The target is a KTSC domain-containing protein from Methyloligella.

Target sequence: MPYVNSGSIVYVEHDAKRSTMEITFRDVGTFTFHGVSEEVYLAFLDAPSQGRFYSDHIRQNYPSTFAGSVIEPMRSVPVFAS

Starting antibody Fv, with heavy (HC) and light (LC) chains each numbered sequentially: VH: EVQLQESGPGLVKPSETLSLTCTVSGFSVYRNMISWVRQPPGKGLEWLGVMRIIGNANYNSVFKSRLTISKDNSKNQVSLKLSSVTAADTAVYYCARKRPIGGILDYWGQGTLVTVSS VL: DIVLTQSPDSLAVSLGERATINCRASESVTGDDGIALHWFQQKPGQPPKLLIYRASDRASGIPDRFSGSGSRTDFTLTISSLQAEDVAVYYCHQFNKIPSTFGGGTKVEIK

Here is the predicted structure of the unmutated complex.
């Protein structure tokens, strides 16, 4: 799972039914973190820094899987799915 | 489709409270942040504050003693109250969606002019 | 507070020529999540419109004649070939620290 440098996180999505949080890292790909509650997801979104929250509360606290994808050119900056 | 719409009285008397509502569609204020920005006529943009997802606000310290931002998740609305207004508070008031990553204000309402006049 | 100083205050450029707008920040606008410096276009009677975010990324639907560059405290917005519809006031904006702040604006006109 990646260490976060400045600007590394470009997209995040949460599936409440599976309790999973997908985080896409620039030039790396998407990691799926397991056992992440909606409360933790909303705290992540609300944090002053998503990179710091990831490093402090996500990276080493939740098991993850890596889908291993080639980084495609990005569209407009991803924002929250509603 | 993402839309934000400011509403409220266009004329407010000095010393009274300016009250505005931002009504949002196409996304939920439950999971998204809304910032308020104003622009006095012929002048630049001033950031007022942001409504956080958790339901409290961060304020520009210049306005903090007079400013309240609140939200109603069930109505999908964020409200602004500015007390003890003077002519200096005459401006176009905008609400805008703040993205969490990068602090980007990507969608703005059309703005509403509030004139403070006796 | 991070003060953003734009230059010039106004700029007159011939159609098809290059327009260059500078923004200088009083301290770094790079935080833990990258560069939090953005550019907006505002036409009379309209809200600001996002042009460039994170110093250099174009927003959806923005023509490629608009580009941004810079780092730390010094940033530039460039319009490579000015069109009539580009007459507007341009603002830089930071949200690296609260309070979020805007530059004073640069008015671009046709020469």

All structures and binding effects described here are computed, not measured.

The first variant combines HC Ile54→Phe, where the CDR-H2 isoleucine rests on target Asp46, with HC Asp106→Ile, at a CDR-H3 position lacking steady contact. When both are applied, predicted binding strengthens, and this becomes the current lead. Phe54 covers target Leu42, Ala43 and Asp46, although HC Ile53 loses a backbone hydrogen bond. Ile106 makes no lasting contact, so the ring's wider coverage of the helix is the likelier explanation.

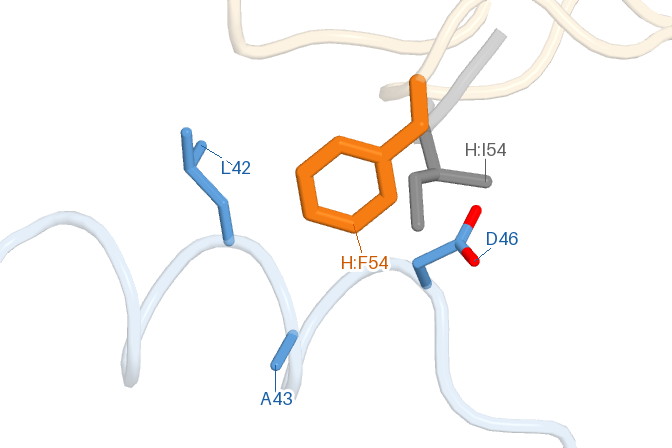
HC Ile54→Phe beside target Leu42, Ala43 and Asp46, with the old side chain gray, the new one orange and target residues blue. Here and below, any dashes link polar atoms that lie close in one sampled model; the description keeps to bonds found in a majority of the models.

Next come HC Tyr30→His, Phe54→Leu and Pro100→Asn, with LC Gly34→Ile. Tyr30, in CDR-H1, lies against target Glu38 and Leu42, and Phe54 spans the helix. Pro100 grazes target Leu45 and Gln50, and Gly34 skims target Ser6 and Gly7. These replacements are predicted to render the binder weaker than the current lead. Asn100 and Ile34 make closer contacts, but His30 hardly reaches the target, Leu54 keeps only Asp46, and LC Asp33 loses hydrogen bonds to target Ser49 and Gln50. Reduced aromatic coverage plausibly contributes.

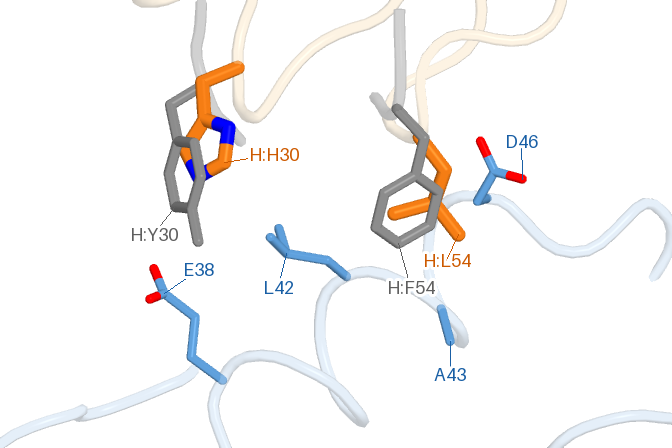
HC Phe54→Leu and Tyr30→His near target Glu38, Leu42, Ala43 and Asp46.

HC Ile53→Gly removes a side chain lying across target Leu42, Leu45 and Asp46, while LC Asp32→Glu lengthens a CDR-L1 residue touching target Ser49. This variant is predicted to bind far worse. No reliable complex emerges, so its contacts are unknown. Stripping a hydrophobic side chain from the two leucines is the more obvious suspect, though neither replacement is tested alone.

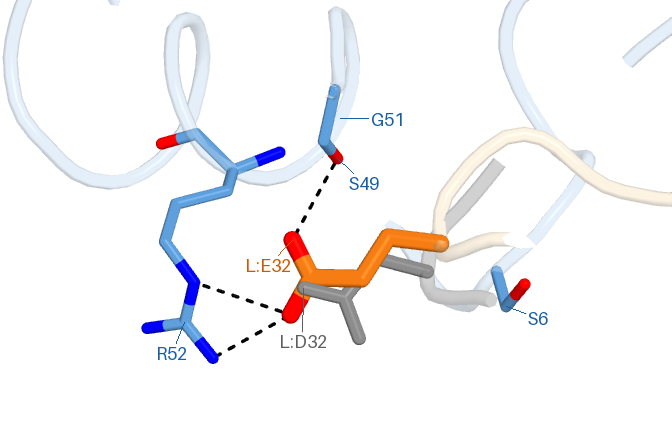
LC Asp32→Glu near target Ser6, Ser49, Gly51 and Arg52.

Another variant pairs HC Tyr30→Arg with Pro100→Val. The tyrosine contacts target Glu38 and Leu42, while the proline only brushes Leu45 and Gln50. Per the model, the pair probably boosts affinity, and both are carried forward. Arg30 forms a salt bridge with target Glu38, and Val100 settles against Leu45 and Gln50. Charge complementarity and closer packing could each help.

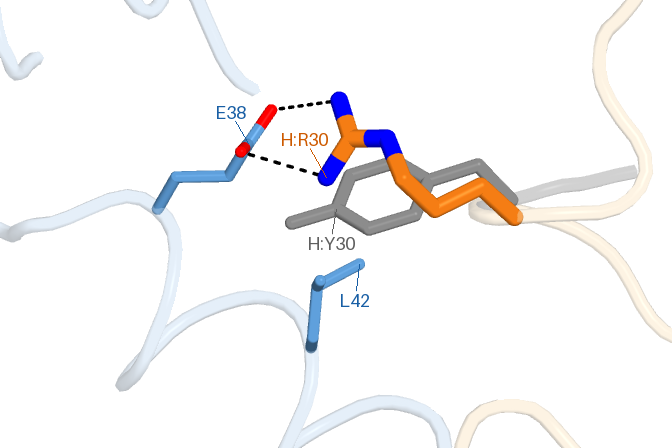
HC Tyr30→Arg beside target Glu38 and Leu42.

HC Arg52→Val and Arg99→Trp exchange two arginines. Arg52 makes a salt bridge to target Asp46 and hydrogen-bonds to its backbone, while Arg99 bonds to the backbone of target Val10. The variant is predicted to bind less strongly, so the lead stays. Trp99 lies against target Tyr11 and Val12, but Val52 scarcely reaches Asp46, and HC Phe54 loses packing on Ala43 and Asp46. The new contacts apparently cannot make up for these losses.

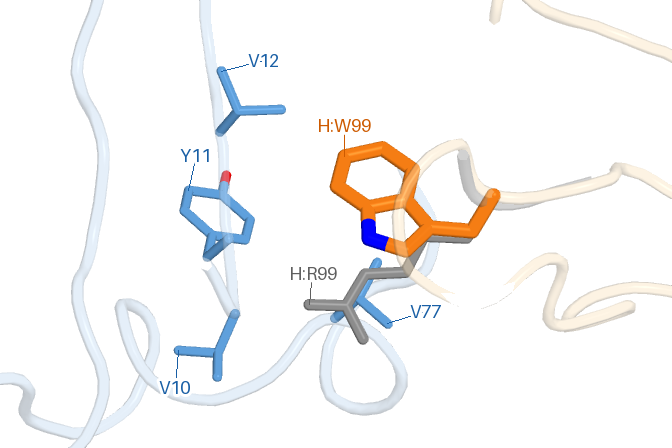
HC Arg99→Trp near target Val10, Tyr11 and Val12, with the old binder overlaid on the new pose.

HC Gly102→Arg, Ile104→Pro and Tyr107→His alter CDR-H3 positions without steady target contact. They accompany LC Arg54→Thr, whose CDR-L2 arginine bonds to the backbone of target Ile9 but sits near the like-charged target Arg26. Together they make the binder bind better in the model, and all four enter the lead. The pose shifts: HC Arg99 now bonds to the backbone of target Val12 and forms a salt bridge with Glu13, and HC Met33 meets target Asp46. The new residues themselves touch little, so relieved repulsion or a reshaped loop may be responsible.

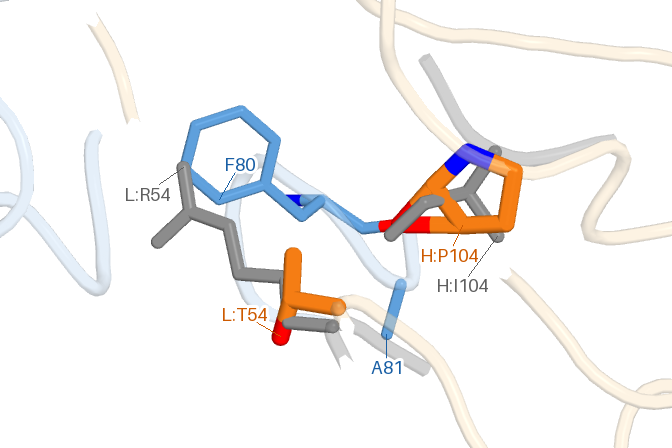
LC Arg54→Thr and HC Ile104→Pro with target Phe80 and Ala81, the old binder overlaid on the new pose.

The next variant carries HC Arg30→Tyr, Arg99→Trp and Val100→Tyr, with LC Asp33→Ser. The arginines pair with target Glu38 and Glu13, respectively, and Val100 contacts target Leu45, Gln50 and Phe80. Asp33 hydrogen-bonds to target Ser49 and the backbone of Gln50 and Gly51. With these replacements, predicted binding weakens sharply. In a shifted pose, the aromatic rings find leucines, but both salt bridges vanish and Ser33 keeps only the bond to Gln50. Losing so much polar pairing probably outweighs the packing.

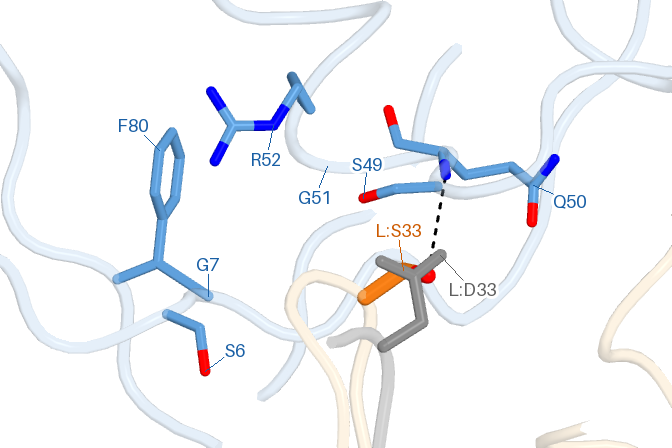
LC Asp33→Ser near target Ser49, Gln50, Gly51 and Arg52.

HC Arg52→Ser shortens the partner of target Asp46, and LC Asp33→Glu extends the residue bonded to the target's Ser49–Gly51 stretch. The pair is expected to leave the binder much weaker than the current lead. The model finds no convincing pose. Serine cannot form the salt bridge, and glutamate may be too long for aspartate's hydrogen bonds, but these effects cannot be separated.

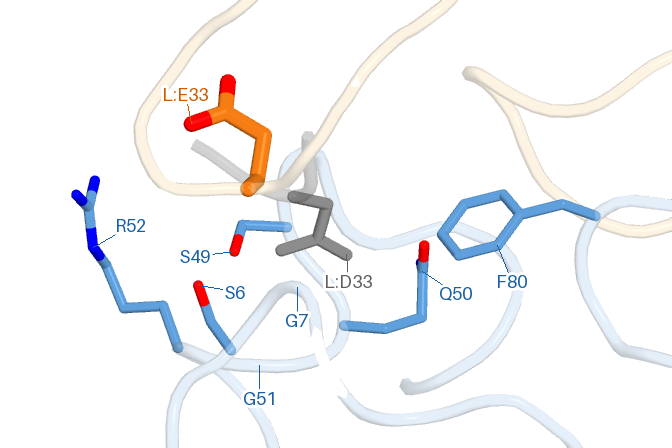
LC Asp33→Glu near target Ser49, Gln50 and Gly51, with the variant overlaid on the earlier design's pose.

HC Ile101→Thr changes a residue lightly touching target Leu45 and Ala47, while LC Asp33→Phe changes the hydrogen-bond partner of target Ser49, Gln50 and Gly51. This variant is expected to bind worse. The pose moves, and Thr101 gains bonds to the backbone of Leu45 and Ala47. Phe33 leans on target Ser49 and Arg52, but its ring cannot reproduce aspartate's hydrogen bonds, which likely offsets that gain.

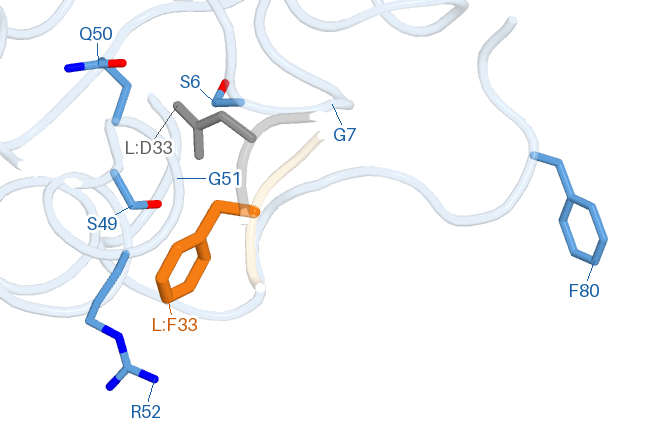
LC Asp33→Phe near target Ser49, Gln50, Gly51 and Arg52.

In HC Arg31→His with LC Asp32→Trp, both original residues form salt bridges: Arg31 with target Glu38, while also touching Leu42, and Asp32 with target Arg52. Per the model, the pair probably lowers affinity. His31 keeps Leu42 but offers Glu38 only a hydrogen bond, and Trp32 makes just glancing contact. Mostly neutral histidine may be a poorer match for the glutamate.

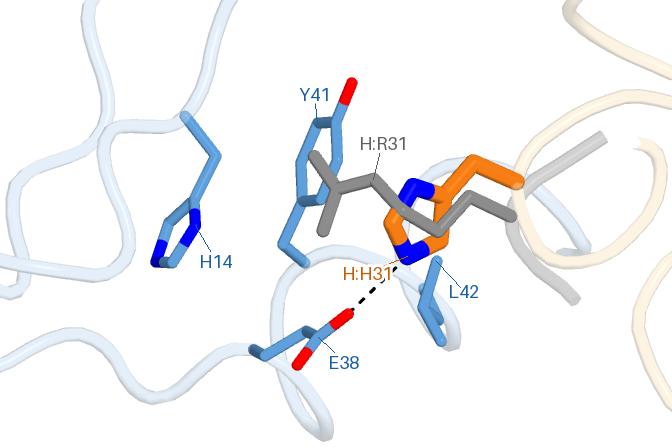
HC Arg31→His near target His14, Glu38, Tyr41 and Leu42.

HC Arg30→Thr and Phe54→Ser put small polar residues in place of the arginine paired with target Glu38 and the ring covering Leu42, Ala43 and Asp46. The variant is computed to bind less strongly. In an altered pose, Thr30 just brushes target Leu42 and Ser54 hydrogen-bonds to Asp46. That bond seems a poor trade for a salt bridge and broad hydrophobic contact.

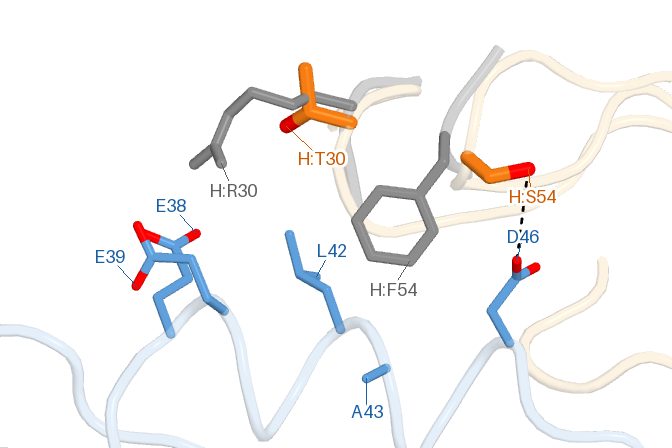
HC Phe54→Ser and Arg30→Thr near target Glu38, Leu42, Ala43 and Asp46.

HC Arg102→Thr comes with LC Tyr53→Phe, Thr54→Ser and Asp57→Glu. Arg102 grazes target Pro48, framework residue Tyr53 rests on target Pro78, Thr54 has no steady partner, and Asp57 pairs with target Arg26. These replacements leave predicted binding about the same, and none is kept. Phe53 and Glu57 preserve the existing interactions, while Thr102 and Ser54 merely skim the target's C-terminus. Retaining the ring and the charge seems sufficient here.

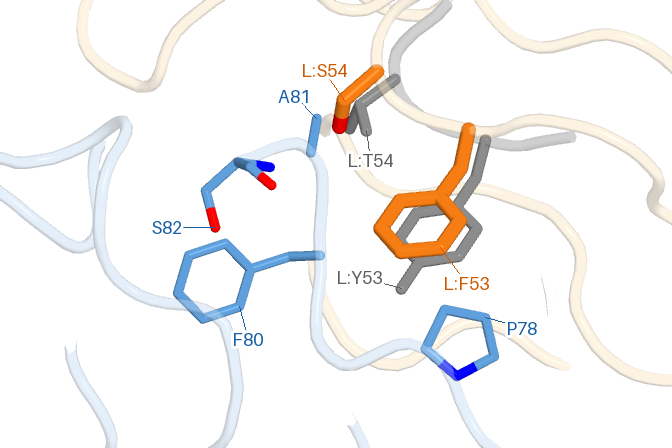
LC Tyr53→Phe and Thr54→Ser near target Pro78, Phe80, Ala81 and Ser82.

HC Arg102→Ile replaces the light contact with target Pro48, and LC Asp33→Val replaces the aspartate bonded to target Ser49, Gln50 and Gly51. When both are applied, modelled binding drops steeply. Ile102 reaches target Ser82, while Val33 retains only nonpolar contact with Ser49. Because the preceding variant tolerates losing Arg102, the missing Asp33 hydrogen bonds are the likelier cause.

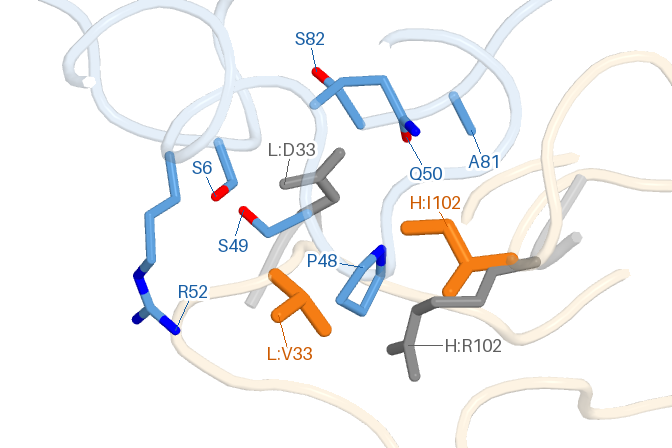
LC Asp33→Val and HC Arg102→Ile near target Pro48, Ser49, Gln50 and Ser82.

LC Asp32→Pro and Tyr53→Asn remove the salt bridge to target Arg52 and the ring on target Pro78. The resulting binder is predicted to be about as strong as the current lead, which is retained. Pro32 sits against target Ser49, and Asn53 faintly contacts target Val79. Neither original interaction appears essential, although proline's packing could be compensating.

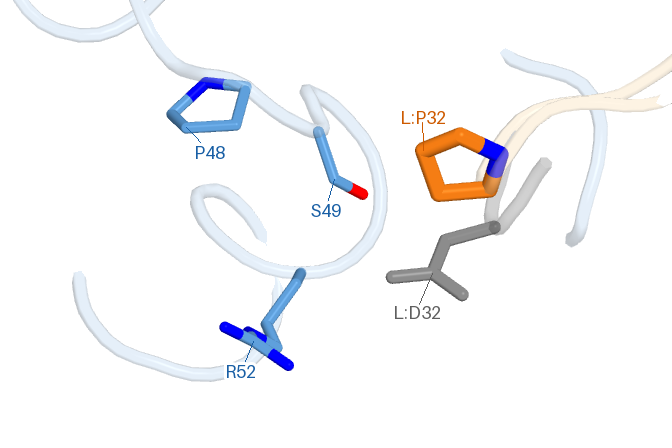
LC Asp32→Pro near target Pro48, Ser49 and Arg52.

HC Phe54→Leu, Val100→Gln and Arg102→Gly are combined with LC Thr54→Arg. Phe54 covers target Leu42, Ala43 and Asp46, Val100 contacts target Leu45, Gln50 and Phe80, Arg102 brushes target Pro48, and Thr54 lacks a partner. This variant is predicted to bind much worse. The pose shifts, Leu54 misses Ala43, and Gln100 bonds to Gln50 but abandons Leu45 and Phe80. LC Arg54 again approaches target Arg26. Thinner hydrophobic packing and renewed repulsion may both contribute.

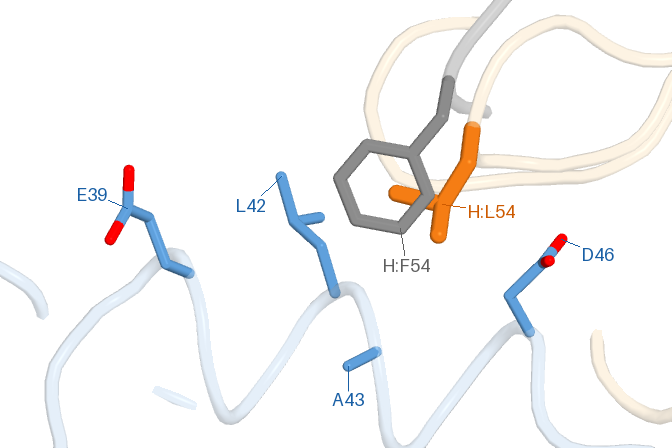
HC Phe54→Leu near target Glu39, Leu42, Ala43 and Asp46.

The best design overall is the lead established by the sixth variant. It carries HC Tyr30→Arg, Ile54→Phe, Pro100→Val, Gly102→Arg, Ile104→Pro, Asp106→Ile and Tyr107→His, plus LC Arg54→Thr. Its interface is confidently modelled, and it is predicted to bind far better than the start.

Final sequence: VH: EVQLQESGPGLVKPSETLSLTCTVSGFSVRRNMISWVRQPPGKGLEWLGVMRIFGNANYNSVFKSRLTISKDNSKNQVSLKLSSVTAADTAVYYCARKRVIRGPLIHWGQGTLVTVSS VL: DIVLTQSPDSLAVSLGERATINCRASESVTGDDGIALHWFQQKPGQPPKLLIYTASDRASGIPDRFSGSGSRTDFTLTISSLQAEDVAVYYCHQFNKIPSTFGGGTKVEIK

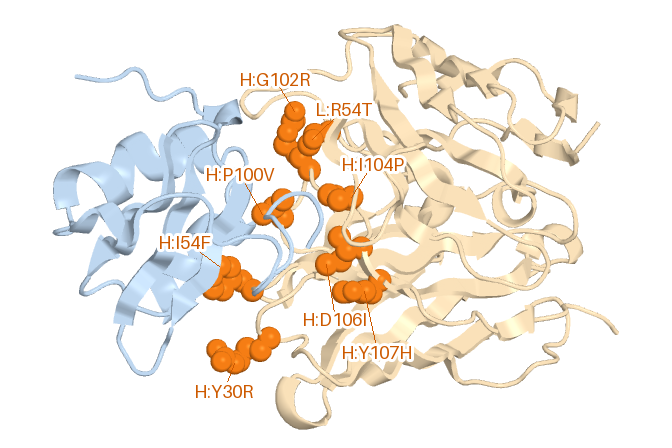
The final complex, with the target pale blue, the binder pale orange and side chains that differ from the start shown as orange spheres.

For this target, the predictions favor hydrophobic packing bordered by matched charges, though replacements were always tested in groups and individual roles are inferred. Target Leu42, Ala43 and Leu45 suit the combination of isoleucine at HC 53, phenylalanine at HC 54 and valine at HC 100. The target's acids suit arginines: HC 30 and 31 for Glu38, HC 52 for Asp46, and HC 99 for Glu13. The target's Ser49–Gly51 stretch favors aspartate at LC 33, since every variant replacing it fares worse, even with glutamate.

LC 32, LC 53 and HC 102 appear more tolerant. The predictions argue against shrinking the hydrophobic side chains on the helix, trading paired arginines for uncharged residues, giving up the hydrogen bonds of LC Asp33, or placing a positive charge at LC 54 beside target Arg26.